Side-chain changes in a minibinder against a PadR family regulator

The site on this PadR family transcriptional regulator from Panacibacter poses a mixed chemical problem. Aromatic side chains lie among acidic and basic ones on a surface of helices, strands and loops, so a binder must cover nonpolar rings while accommodating charges of both signs. All structures and outcomes here are computed, and each statement about binding is a prediction from a modeled interface.

Target sequence, possibly a single domain of the protein: MDIQNTQSQMRKGVLEFCILSVIRQGEVYPSDIVEQMKSANLQILEGTLYPLLTRLKNAGLLTYRWVESNSGPPRKYFLMTDKGIEFYGELERTWKELADAVHALTQPNHNENETPTLTK

Starting binder, 89 residues: GLKKETKELMRELMIALIMGKSAESFKEILDKYGVNFRKKGKKLTEENIKLLLKYFRQYAKEEEGMDEDEIEEEAKQAEKIFEKILKNQ

Folding the sequences together gives this model.
């Protein structure tokens, strides 16, 4: 098994959730997403980001608007729809449960006879 | 639909558009594909722009699933950039 492929698969779901989290904070310009991900050490390529934004827009989870600029090209800002906000809320809950489970199982003193609680 | 190379060109132009890239970046993309939307001498012409926008609209509809209002807005923004290239060359 190729370590690079394994690392890519491990990161995939996290990257998409983080991108949605950035958009959830307020309307964003796509290059701002790339920049924010880079500063968090989760670099994403433009060619990877664009198809994701397109899929989410086509699914009704995102919408966009063009904003004119005095000094440069117009900017296409993305924002979540109400449907997107609901969807994100479900993902956020799932992520919290997963993160808690992963933390519990990967602690240095993990005990195999104890299972982390994934309720409440 | 669109030929493979034309789809790739339109995809790169669409990405450049949504990322807010400069007219220079668009010119570099056009040069990269070696596509003679520009006649001999490698200068963009009004005829080239019309053809580029025709394929861009088709790409937006077929590959991006845009409705007609979205297509017109995207094409208008792309046209502004192509016209800047035309004017500055």
């Amino acid at each position: 098994m190729d370590i690079q492929n394994t690392q890519s698969q491990m990161r995939k779901g996290v990257l998409e959730f983080c991108i949605l989290s950035v958009i959830r904070q307020g309307e964003v310009y796509p290059s701002d997403i790339v920049e924010q991900m880079k500063s968090a050490n989760l670099q994403i390529l433009e060619g990877t980001l664009y198809p994701l934004l397109t899929r989410l827009k086509n699914a009704g989870l995102l919408t966009y608007r063009w904003v004119e600029s005095n000094s440069g090209p117009p900017r296409k800002y993305f924002l979540m729809t109400d449907k997107g906000i609901e969807f994100y809320g479900e993902l956020e809950r799932t992520w919290k449960e997963l993160a808690d489970a992963v933390h519990a199982l990967t602690q240095p003193n993990h005990n195999e006879n104890e299972t982390p609680t994934l309720t409440k | 639909g669109l030929k493979k190379e034309t789809k790739e060109l339109m995809r790169e132009l669409m990405i450049a558009l949504i990322m807010g890239k400069s007219a220079e970046s668009f010119k570099e993309i056009l040069d990269k594909y070696g596509v003679n939307f520009r006649k001999k001498g490698k200068k963009l012409t009004e005829e080239n722009i019309k053809l580029l926008l025709k394929y861009f609209r088709q790409y937006a509809k077929e590959e991006e699933g845009m409705d007609e209002d979205e297509i017109e807005e995207e094409a208008k923004q792309a046209e502004k950039i192509f016209e800047k290239i035309l004017k500055n060359q």

Each design makes one change to the parent, meaning the best design so far, and is compared with it.

1. The first design changes binder leucine 17 to isoleucine in helix 1, where the leucine packs against target Trp66. The change is expected to hurt and is dropped. Isoleucine still reaches Trp66, so the contacts do not explain the loss, although branching next to the backbone may suit the helix less well.

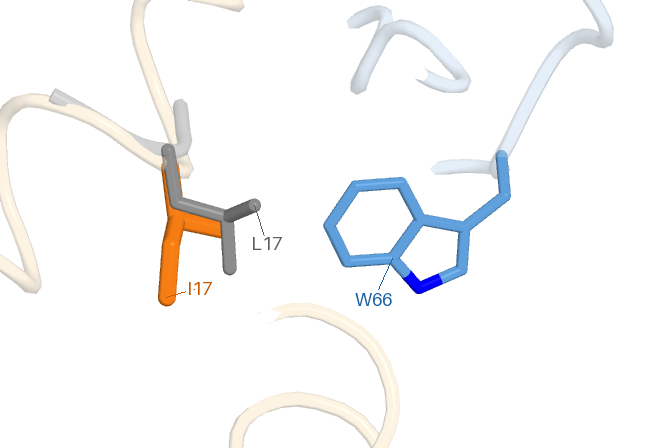
Leucine 17 to isoleucine beside target Trp66, with the old side chain gray, the new one orange and target residues blue. These views use one predicted model apiece and draw its polar contacts as dashes; the text goes by what most predictions agree on, which may be fewer bonds.

2. Binder Glu73, in helix 4, also rests against target Trp66. Changing glutamate 73 to arginine is predicted to destabilize the complex, and the parent stays. The model gives no reliable placement for this design. One possibility is that a positive charge is unwelcome on a helix that faces target Lys57 and Lys76.

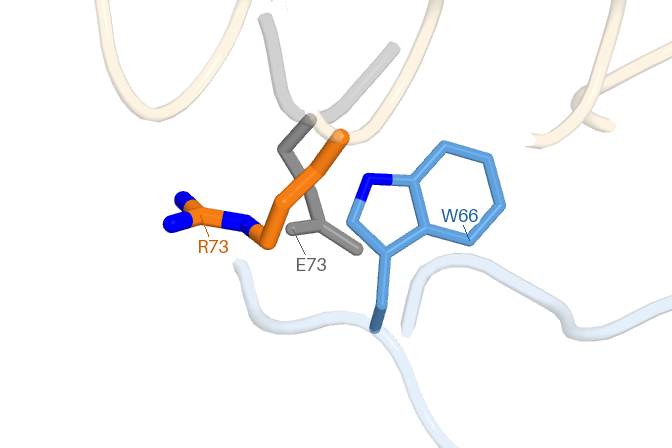
Glutamate 73 to arginine, with target Trp66.

3. This design changes binder glutamate 70 to lysine, replacing a helix 4 residue that forms a salt bridge with target Lys57. It underperforms in silico and is set aside. The new lysine only grazes target Tyr64, and the bridge is gone. The charge reversal probably turns attraction to Lys57 into repulsion.

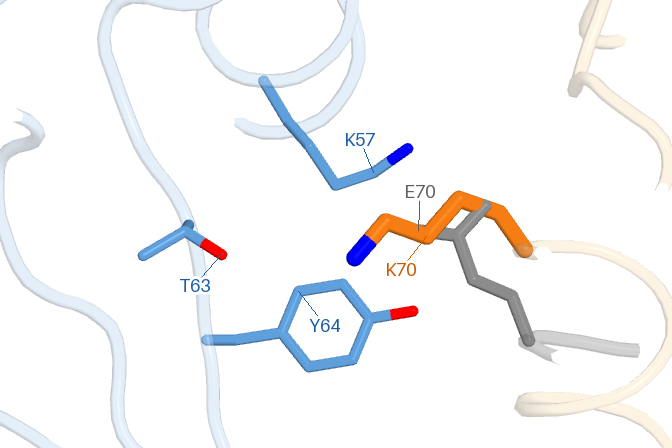
Glutamate 70 to lysine, with target Lys57, Thr63 and Tyr64.

4. In the loop after helix 1, binder Lys21 forms a salt bridge with target Glu46. With lysine 21 changed to asparagine, the design is expected to be a weaker binder and is not kept. Asparagine makes only glancing contact with target Glu46 and Pro73, apparently lacking both the reach and the charge to replace lysine.

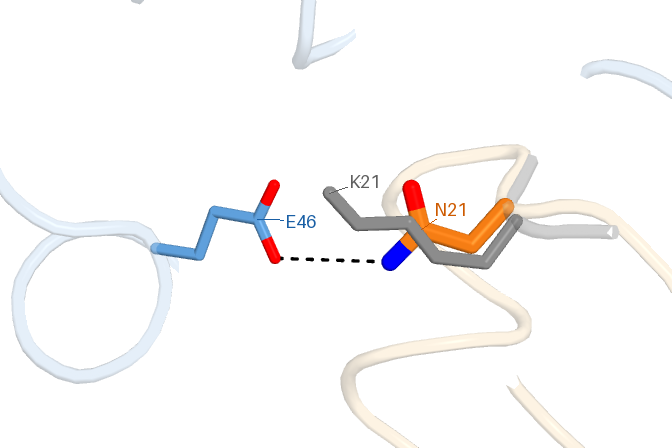
Lysine 21 to asparagine, with target Glu46.

5. Binder lysine 80, whose charge pairs with target Glu68 from helix 4, is changed to aspartate. The result underperforms in silico, so lysine stays. The modeled arrangement is uncertain, but placing one carboxylate near another is a plausible cost.

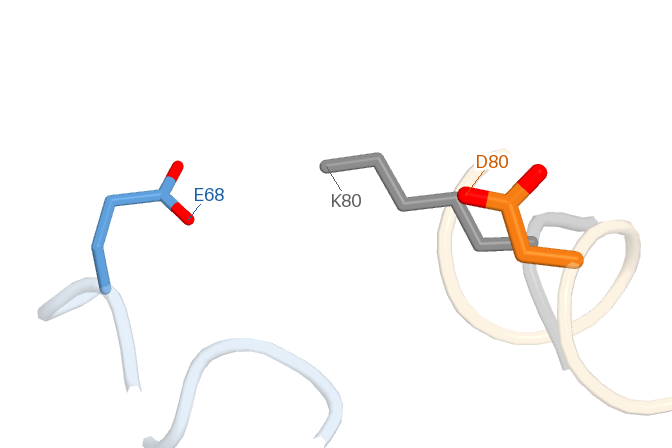
Lysine 80 to aspartate, with target Glu68.

6. Binder Glu74, in helix 4, packs against and hydrogen-bonds to target Trp66 while forming a salt bridge with target Lys76. Changing glutamate 74 to isoleucine is expected to hurt, and the parent is retained. No dependable binding geometry emerges. A hydrocarbon side chain could still cover the ring but can supply neither polar interaction, which may account for the loss.

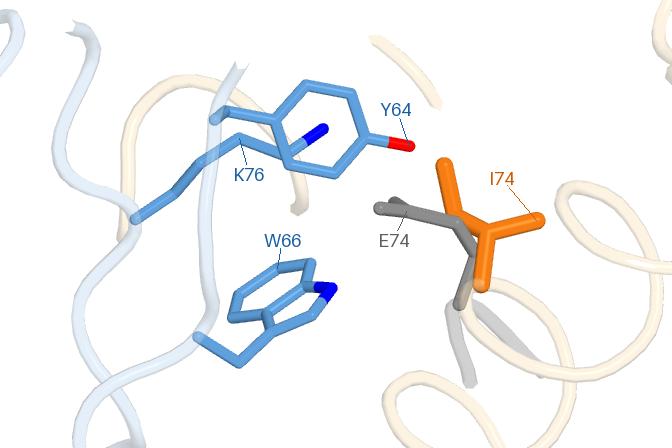
Glutamate 74 to isoleucine, with target Tyr64, Trp66 and Lys76.

7. This design changes binder glycine 20 to phenylalanine in the loop following helix 1, where the glycine backbone hydrogen-bonds to target Tyr29. It is predicted to destabilize the complex severely and is discarded. Its position on the target is unresolved. The loop may need a backbone conformation that glycine adopts easily, or there may be no room for a ring.

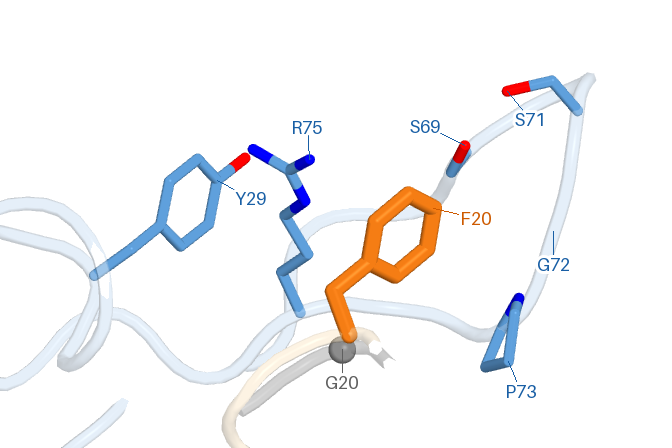
Glycine 20 to phenylalanine, with target residues including Tyr29, Pro73 and Arg75.

8. Binder glutamate 70, the salt-bridge partner of target Lys57, is now changed to arginine. This design is expected to be a much weaker binder, and glutamate remains. The model cannot place it with confidence. Since lysine also fares poorly here, the shared positive charge is the likely problem, though the contacts do not show why arginine costs more.

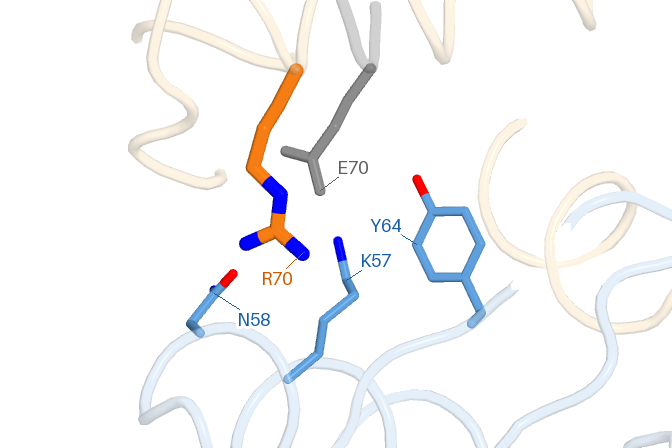
Glutamate 70 to arginine, with target Lys57, Asn58 and Tyr64.

9. From helix 1, binder Arg11 donates a hydrogen bond to the backbone of target Gly47. The change of arginine 11 to proline underperforms in silico and is dropped. There is no trustworthy structure to inspect, but proline cannot donate that bond and tends to disrupt helices. Either effect could be responsible.

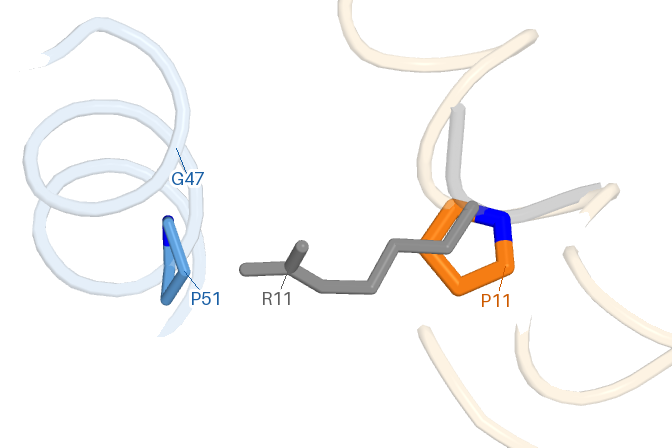
Arginine 11 to proline, with target Gly47 and Pro51.

10. This design changes binder glutamate 74 to proline, at the position that engages target Trp66 and Lys76. It is expected to hurt substantially and is not carried forward. The bound arrangement is again uncertain. Proline, like isoleucine, gives up the carboxylate, and distortion of helix 4 may explain the additional penalty.

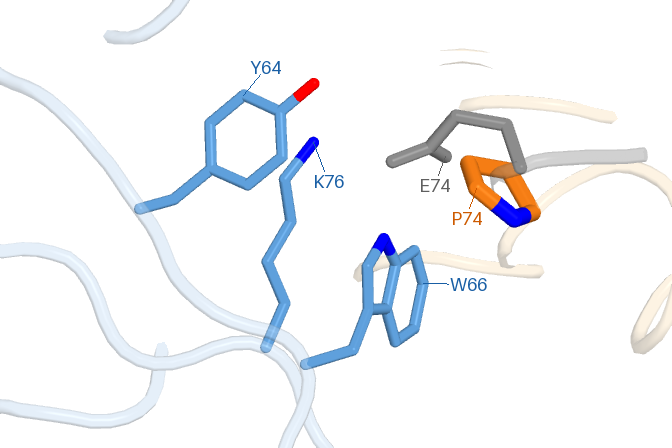
Glutamate 74 to proline, with target Tyr64, Trp66 and Lys76.

11. Binder Ile15, in helix 1, lies against the ring of target Tyr50. Changing isoleucine 15 to serine is predicted to destabilize the complex, so the parent stands. The model does not settle on a binding mode. A small polar side chain presumably covers the ring poorly.

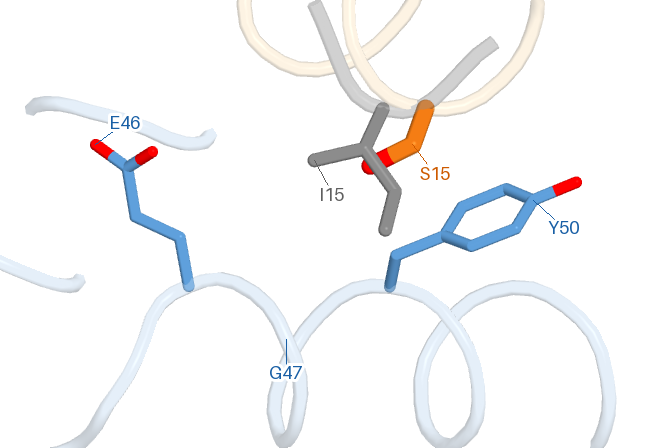
Isoleucine 15 to serine, with target Glu46, Gly47 and Tyr50.

12. At the same contact with target Tyr50, binder isoleucine 15 is changed to alanine. This design underperforms in silico and is set aside, also without a reliable placement. Alanine is nonpolar and favors helices, so the two results together suggest that lost bulk matters more than the polarity of serine.

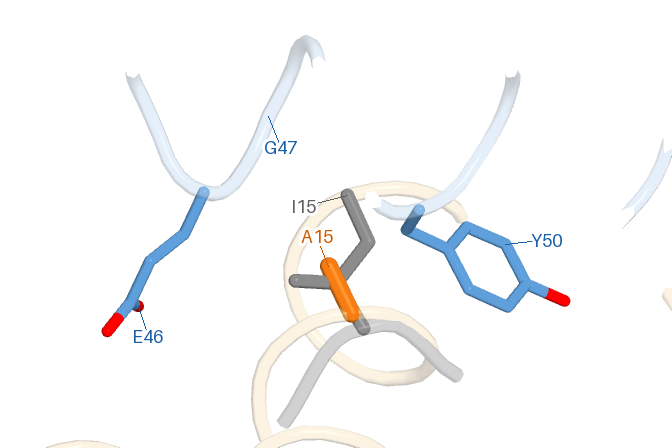
Isoleucine 15 to alanine, with target Glu46, Gly47 and Tyr50.

13. At the end of helix 1, binder Met19 packs against target Pro30, Ser31 and Glu46, and its backbone hydrogen-bonds to target Tyr29. Changing methionine 19 to valine gives what is expected to be a far weaker binder, which is discarded. The modeled complex is uncertain. Short, branched valine probably cannot span the surface that the long, flexible methionine covers.

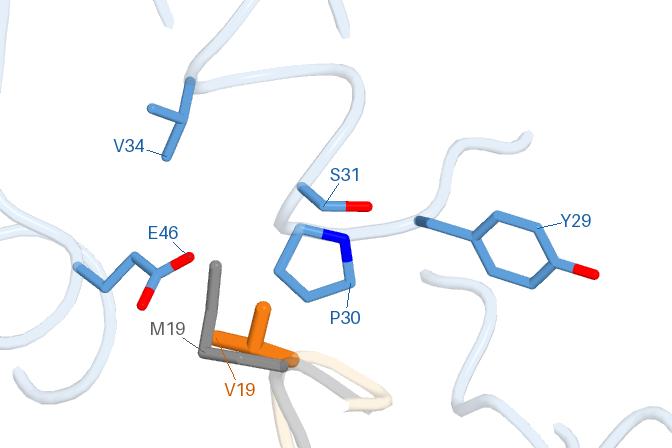
Methionine 19 to valine, with target Tyr29, Pro30, Ser31, Val34 and Glu46.

14. This design changes binder isoleucine 18 to leucine in helix 1, where the isoleucine packs against target Tyr50. The change is predicted to stabilize the complex, and the design becomes the parent. Leucine keeps the Tyr50 contact and also reaches target Pro30, Leu53 and Phe78. The two side chains are isomers, so the gain likely comes from shape: branching farther from the backbone appears to carry the methyl groups into a nonpolar pocket.

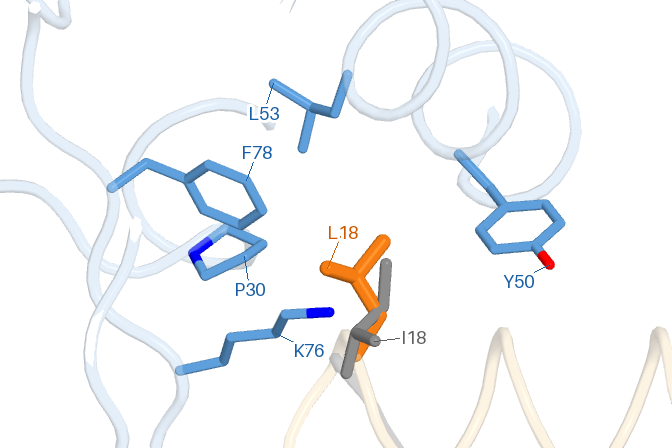
Isoleucine 18 to leucine, with target Pro30, Tyr50, Leu53, Lys76 and Phe78.

15. In the Leu18 parent, binder Gln77 of helix 4 packs against target Trp66 and Pro74 and hydrogen-bonds to target Glu68. Changing glutamine 77 to arginine is expected to hurt, so glutamine is kept. Arginine retains only the Trp66 contact. Elsewhere, binder Glu70 gains a salt bridge to target Lys76, but binder Leu17, Leu18 and Lys80 lose their respective contacts with target Trp66, Leu53 and Glu68. The longer side chain may shift how the whole binder sits.

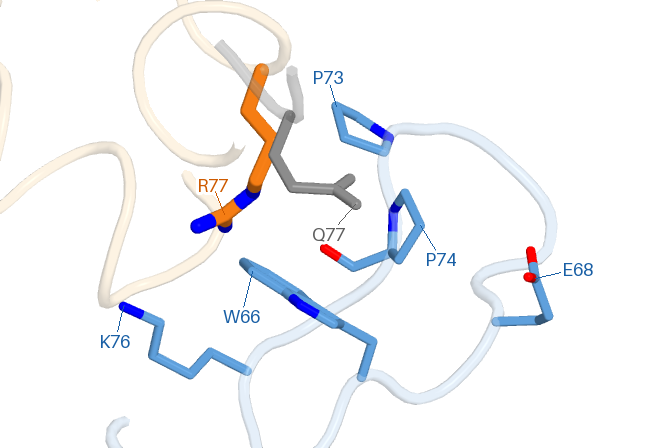
Glutamine 77 to arginine, with target Trp66, Glu68, Pro73, Pro74 and Lys76.

16. Binder glutamate 64, in helix 3, is changed to aspartate. In the parent, the glutamate hydrogen-bonds to target Tyr50 and Thr54, packs against Tyr50, and makes a backbone hydrogen bond with target Asn58. The design outperforms the parent in silico and replaces it. Aspartate keeps the Tyr50 and Asn58 interactions and packs against Thr54 instead of hydrogen-bonding to it. The shorter side chain may fit more snugly with less loss of mobility, although the contacts alone do not establish this.

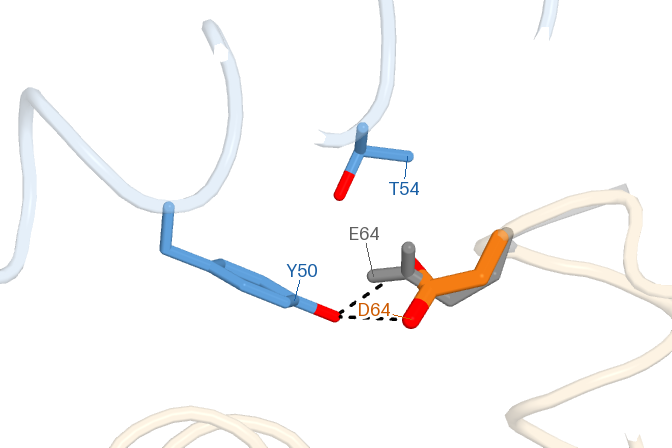
Glutamate 64 to aspartate, with target Tyr50 and Thr54.

The best design overall combines isoleucine 18 to leucine with glutamate 64 to aspartate. Its interface is modeled with confidence, and it is expected to be a much stronger binder than the starting design.

Final sequence: GLKKETKELMRELMIALLMGKSAESFKEILDKYGVNFRKKGKKLTEENIKLLLKYFRQYAKEEDGMDEDEIEEEAKQAEKIFEKILKNQ

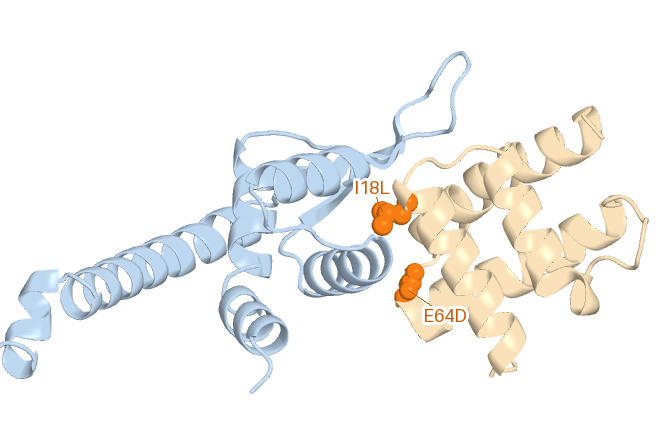
The final complex, with the target pale blue, the binder pale orange and the changed side chains, Leu18 and Asp64, as orange spheres.

The predictions favor a binder built around target Tyr50 and Trp66. Binder Met14, Ile15 and Leu18 cover Tyr50, with nonpolar bulk preferred at 15 and leucine at 18 reaching toward target Pro30, Leu53 and Phe78. Long, flexible Met19 extends this patch, and the short acid Asp64 hydrogen-bonds to Tyr50. Binder Leu17, Glu73, Glu74 and Gln77 surround Trp66.

Around these rings, the predictions favor acids at binder positions 70 and 74 opposite target Lys57 and Lys76, lysine at 21 opposite target Glu46, and arginine at 11 bonding to the target backbone. Gly20 and Lys80 are also preferred to the replacements tried, although their starting contacts are absent from the final model. The changes to avoid, by these predictions, are charge reversals, arginine at 77, proline in the contacting helices, a bulky residue at 20, small residues at 15, and side chains that branch next to the backbone at 17, 18 and 19.